Q: What is the target, and where is the site?

A: It is gamma-crystallin B, an eye lens protein. The site is mostly loops, with some strand and helix, and mixes charged and hydrophobic side chains.

Q: The target sequence is: MGKITFFEDRSFQGRCYECSSDCPNLQTYFSRCNSVRVDSGCWMLYERPNYQGHQYFLRRGEYPDYQQWMGFSDSIRSCCLIPQHSGTYRMRIYEKDDFRGQMSEITDDCLSLQDRFHFSEIHSLNVMEGCWVLYEMPSYRGRQYLLRPGEYRRYLDWGAANAKVGSFRRVMDFY

The starting nanobody is: QVQLQESGGGLVQAGGSLRLSCAASGNTSILNLLGWYRQAPGKEREFVAAISKGGTTDYADSVKGRFTISRDNAKNTVYLQMNSLKPEDTAVYYCASFDFPYWGQGTQVTVSS

How should I read what follows?

A: All structures and outcomes are computed predictions, unchecked by experiment. Numbering is sequential along each chain, with no antibody scheme. Swaps are always in the binder, and each step is compared with the template, the best design so far.

Q: Do tryptophan in place of Ala50 in CDR2 and glutamate in place of Asp99 in CDR3 push affinity up or down?

A: Far down, by prediction. Ala50 only grazes the target's Ser139, and Asp99 its Arg59 and Arg169. The variant finds no reliable pose. Larger side chains may not fit, but neither swap can be singled out.

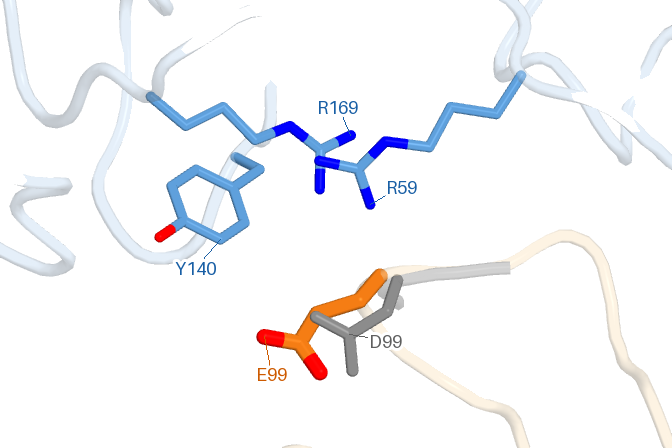
Glutamate in place of Asp99 near the target's Arg59, Tyr140 and Arg169, with the old side chain gray, the new orange and target residues blue. Only one of the repeated predictions is pictured each time, with dashes for its possible hydrogen bonds; the description keeps to bonds found in a majority of the models.

Q: Would a variant with leucine in place of Phe98 and lysine in place of Asp99, both in CDR3, outcompete the template?

A: No, it is predicted to lose badly. Phe98 rests against the target's Arg141, while the variant has no dependable placement. Lysine near the target's arginines could be repelled, though the swaps are not separated here.

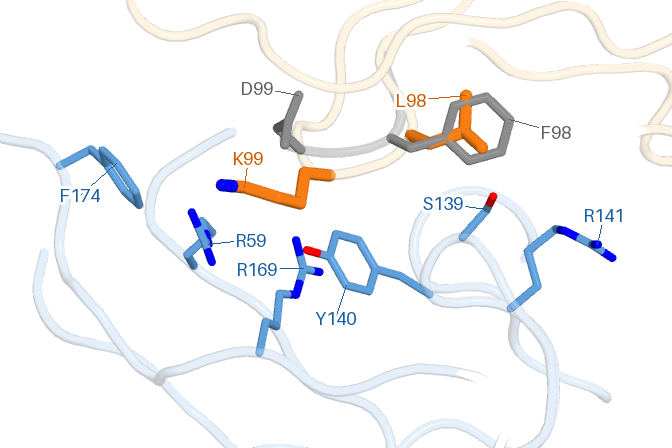
Leucine at 98 and lysine at 99, overlaid on the earlier pose near the target's Arg59, Arg141 and Arg169.

Q: Summarise the consequence of alanine in place of Leu33 in CDR1 and tryptophan in place of Phe100 in CDR3.

A: Enhanced predicted binding, making this the template. Alanine keeps the target's Leu111 but gives up Ser139 and Tyr140. The broader tryptophan ring adds the target's Asp173 to Arg59 and Phe174. The binder's Ile30, Phe47 and Thr56 also gain contacts, suggesting it settles differently. The credit belongs to the pair.

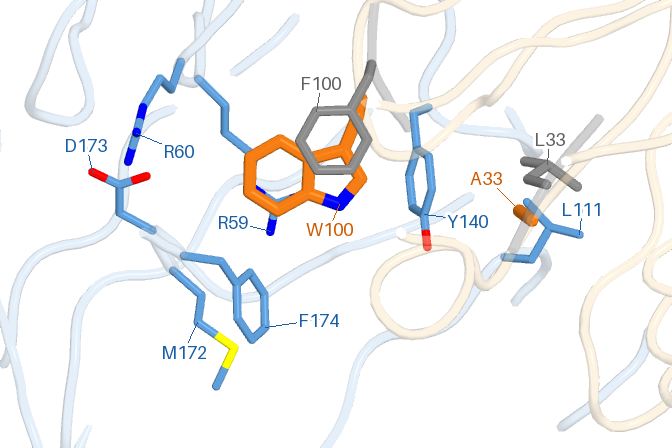
Alanine at 33 and tryptophan at 100 with the target's Leu111, Arg59, Asp173 and Phe174.

Q: Is binding gained or reduced with lysine in place of Thr56 in CDR2 and glutamate in place of Phe98?

A: Greatly reduced, in the model. Thr56 lies against the target's Leu111, Ser112 and Asp115. Phe98 now meets its Ser139 and Tyr140, with a backbone hydrogen bond to Arg169. No convincing pose remains, perhaps because burying charges is costly.

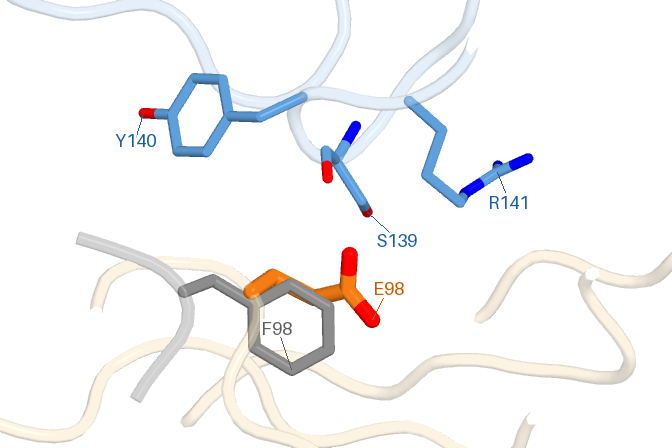
Glutamate in place of Phe98 near the target's Ser139, Tyr140 and Arg141.

Q: With glutamate in place of Pro101 in CDR3, does the binder become less sticky?

A: Yes, it is expected to be far less sticky. Proline sits against the target's Gly61 and Tyr63, and the variant cannot be placed with confidence. Repulsion from the target's neighbouring Glu62 is a plausible cause.

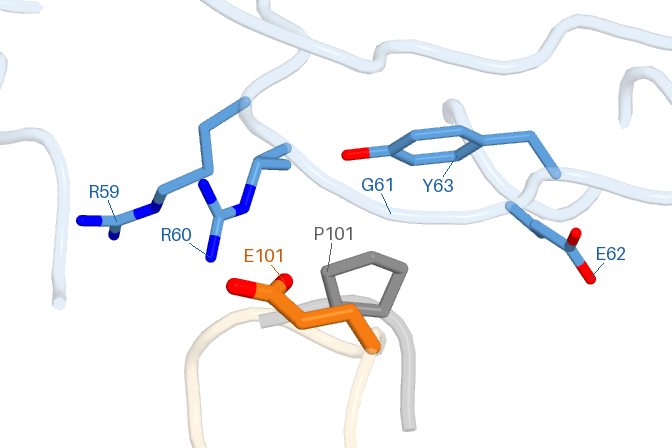
Glutamate in place of Pro101 beside the target's Gly61, Glu62 and Tyr63.

Q: Does tyrosine in place of Asp58 in CDR2 move affinity up or down?

A: Sharply down, as computed. Aspartate touches the target's Pro138, hydrogen-bonds to Ser139 and forms a salt bridge with Arg141. Bulky, neutral tyrosine cannot form that bridge, which may explain why no clear pose emerges.

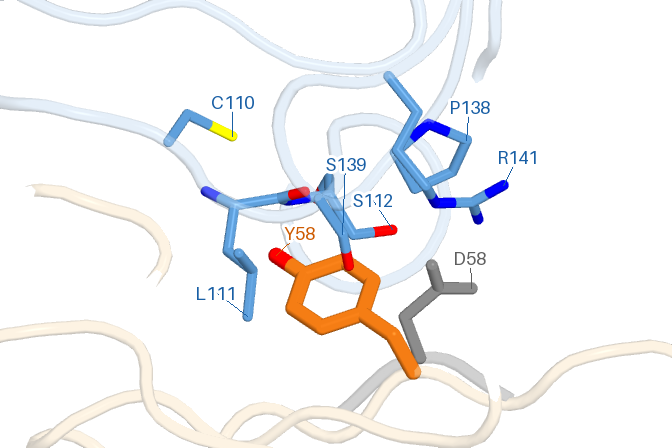
Tyrosine in place of Asp58, overlaid on the earlier pose near the target's Pro138, Ser139 and Arg141.

Q: Would leucine in place of Phe98, alone, outcompete the template?

A: Yes, the prediction says so, and it becomes the template. Leucine keeps the contacts with the target's Ser139, Tyr140 and Arg169, while the binder's Ala33 leaves Leu111. That doesn't explain the gain, though a smaller hydrophobe may fit better. It also points to lysine as the problem in the earlier pairing, albeit on a different template.

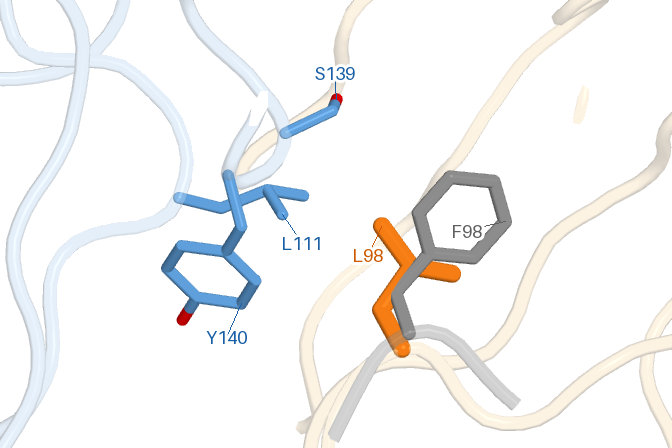
Leucine in place of Phe98 beside the target's Leu111, Ser139 and Tyr140.

Q: Sum up the effect of aspartate in place of Gly54 and isoleucine in place of Thr57, both in CDR2.

A: Stronger modelled binding, so both carry forward. Glycine has no steady contact, whereas aspartate forms a salt bridge with the target's Arg116. Position 57 keeps its backbone hydrogen bond to the target's Asp115. The bridge is an attractive explanation, but neither swap is tested alone.

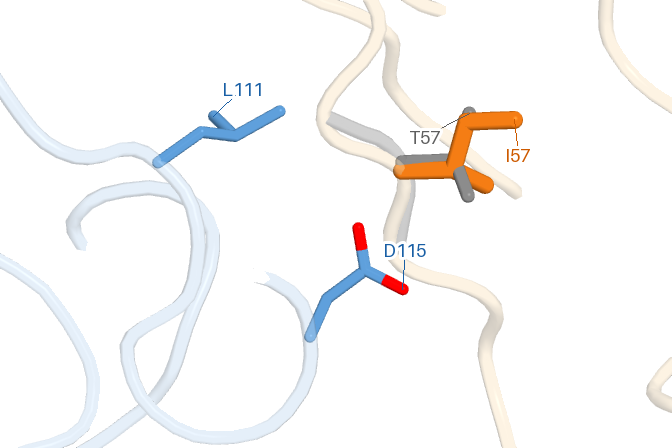
Isoleucine in place of Thr57 near the target's Leu111 and Asp115.

Q: Is binding gained or reduced with tyrosine in place of Asp99?

A: Much reduced, by prediction. Aspartate bonds through its backbone to the target's Arg59 and sits near the like-charged Asp109. Tyrosine keeps that bond, hydrogen-bonds to Asp109 and presses against both residues and Phe174. The binder's Ser29 gains Phe174, while Pro101 loses Gly61. Despite the added contacts, the ring may displace the loop.

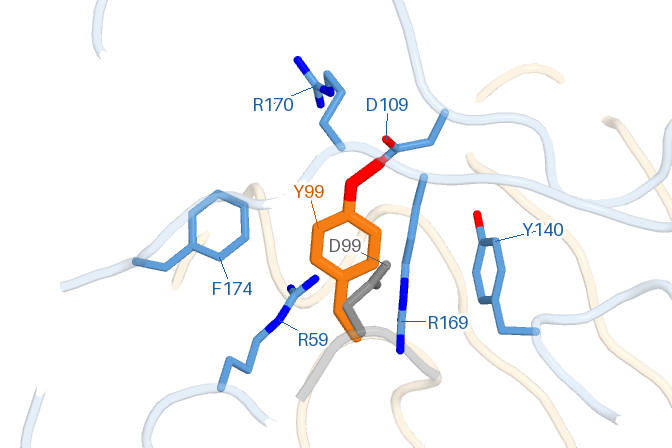
Tyrosine in place of Asp99 among the target's Arg59, Asp109 and Phe174.

Q: Does arginine in place of Trp100 make the binder less sticky?

A: No, it is predicted to be about equally sticky, and the template stays. Arginine keeps the target's Arg59 but trades Phe174 for Arg60, hydrogen-bonding to its backbone, and the binder's Pro101 gains Glu62. The lost aromatic contact and the like charge of Arg60 may offset those gains.

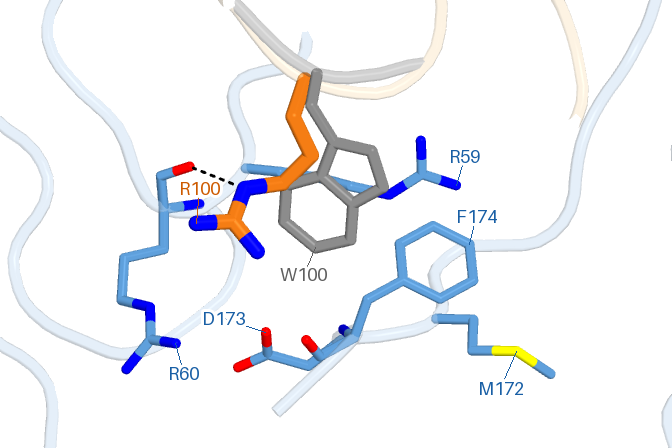
Arginine in place of Trp100 near the target's Arg59, Arg60 and Phe174.

Q: Do valine in place of Ile30 in CDR1 and glycine in place of Leu98 send affinity up or down?

A: Far down, in the model. Position 30 shifts from the target's Tyr175 to Phe174. Glycine keeps the backbone bond to Arg169 but has no side chain to cover Ser139 and Tyr140. That gap is the likelier cause, though valine may contribute.

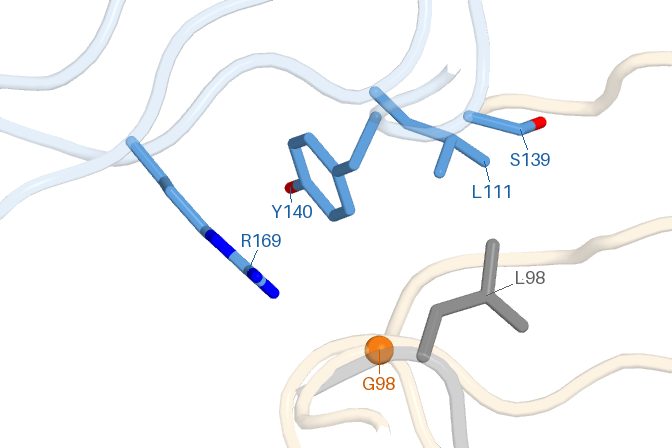
Glycine in place of Leu98 near the target's Ser139, Tyr140 and Arg169.

Q: Would threonine in place of Ile57 with glutamate in place of Asp58 outcompete the template?

A: No, it is expected to lose heavily. Position 57 loses its bond to the target's Asp115. Glutamate keeps Pro138 but loses Ser139 and Arg141, and the binder's Ala50, Ser52 and Thr56 shed contacts too. Threonine made the Asp115 bond earlier, so glutamate's extra length is the stronger suspect.

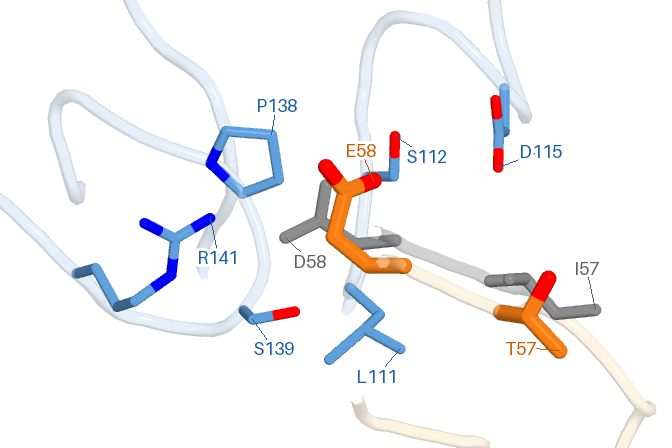
Threonine at 57 and glutamate at 58 near the target's Asp115, Pro138, Ser139 and Arg141.

Q: Summarise the consequence of tyrosine in place of Ile51 and histidine in place of Thr56, both in CDR2.

A: Greatly reduced predicted binding. Either residue at 51 only brushes the target's Leu111. Histidine hydrogen-bonds to Asp115 and reaches Arg116, but abandons Leu111 and Ser112, and the binder's Ile57 loses its backbone bond. Either larger side chain could be distorting the loop.

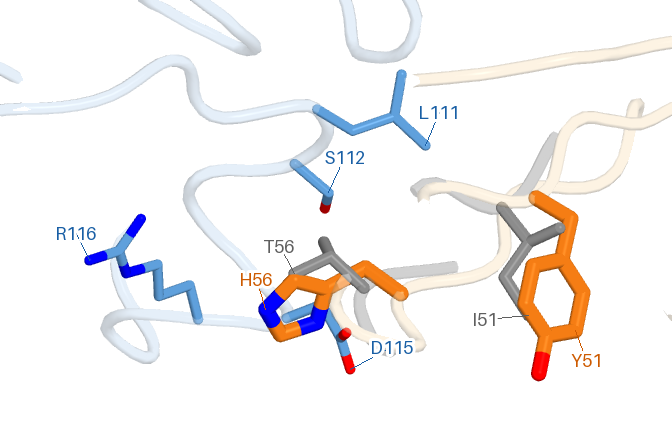
Tyrosine at 51 and histidine at 56 near the target's Leu111, Ser112, Asp115 and Arg116.

Q: Is binding gained or reduced with only glutamate in place of Asp99?

A: Sharply reduced, as computed. The backbone bond to the target's Arg59 survives, and the charge no longer sits close to Asp109, so the contacts don't explain it. Every replacement tried here is larger than aspartate, suggesting that size or loop shape matters.

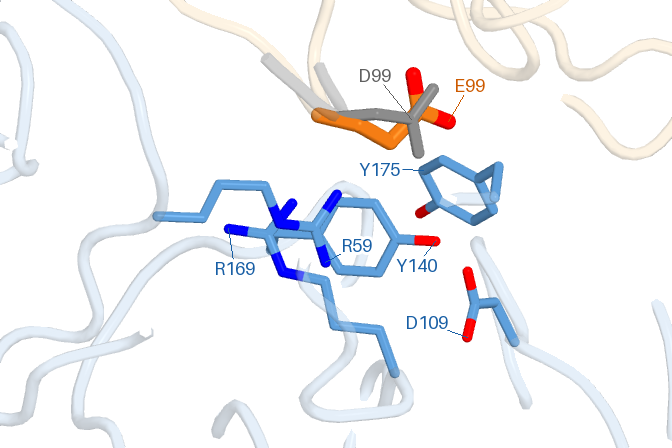
Glutamate in place of Asp99 near the target's Arg59, Asp109 and Arg169.

Q: With glutamine in place of Pro101, does the binder become less sticky?

A: No, it is predicted to become stickier, and this becomes the template. Glutamine keeps the target's Gly61 and Tyr63 and adds Glu62. It resembles glutamate without the charge, supporting repulsion as the reason glutamate fared badly.

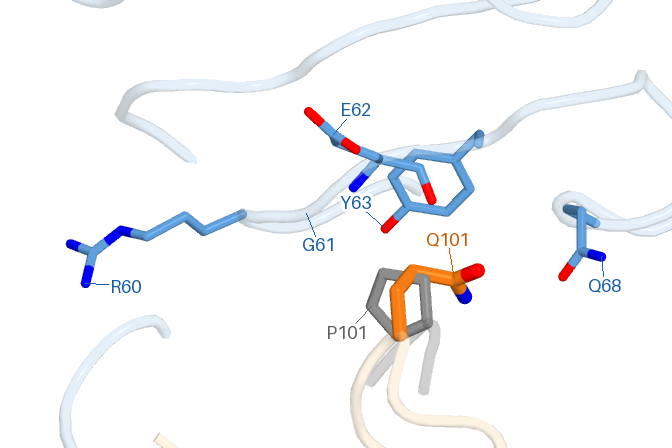
Glutamine in place of Pro101 against the target's Gly61, Glu62 and Tyr63.

Q: Which design is best overall?

A: That one, with far better predicted binding than the start and a confidently modelled interface. It carries Ala33, Asp54, Ile57, Leu98, Trp100 and Gln101.

Its sequence is: QVQLQESGGGLVQAGGSLRLSCAASGNTSILNALGWYRQAPGKEREFVAAISKDGTIDYADSVKGRFTISRDNAKNTVYLQMNSLKPEDTAVYYCASLDWQYWGQGTQVTVSS

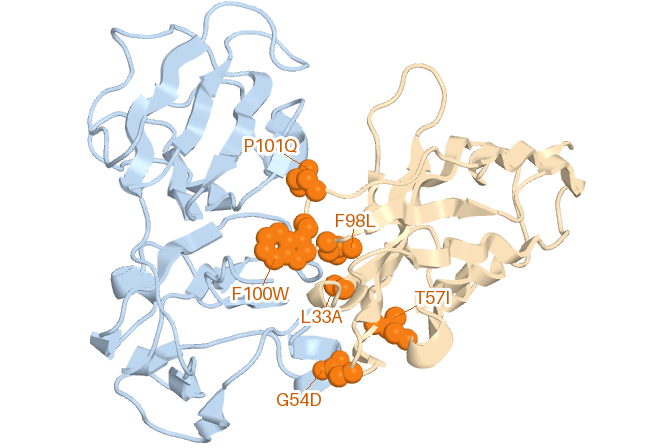
The final complex, with the target pale blue, the binder pale orange and the changed side chains as orange spheres.

Q: What does this target want from a binder?

A: The predictions favor an interface carried by CDR2 and CDR3. In CDR2, they favor Asp58 against the target's Ser139 and Arg141 and, on paired swaps only, Asp54 facing Arg116, a compact Thr56 beside Leu111, and Ile57 with its backbone bonded to Asp115.

In CDR3, they favor a medium hydrophobe at 98 against the target's Tyr140, aspartate at 99, tryptophan or arginine at 100 along Arg59, and neutral glutamine at 101 beside Glu62. The binder's Ile30, Phe47 and Trp103 add contacts with Tyr175, Arg141 and Gln68, respectively.

They argue against enlarging Asp58 or Asp99, even with the charge kept, against negative charge at 101 and, less certainly, against glycine or glutamate at 98 and bulk at 56.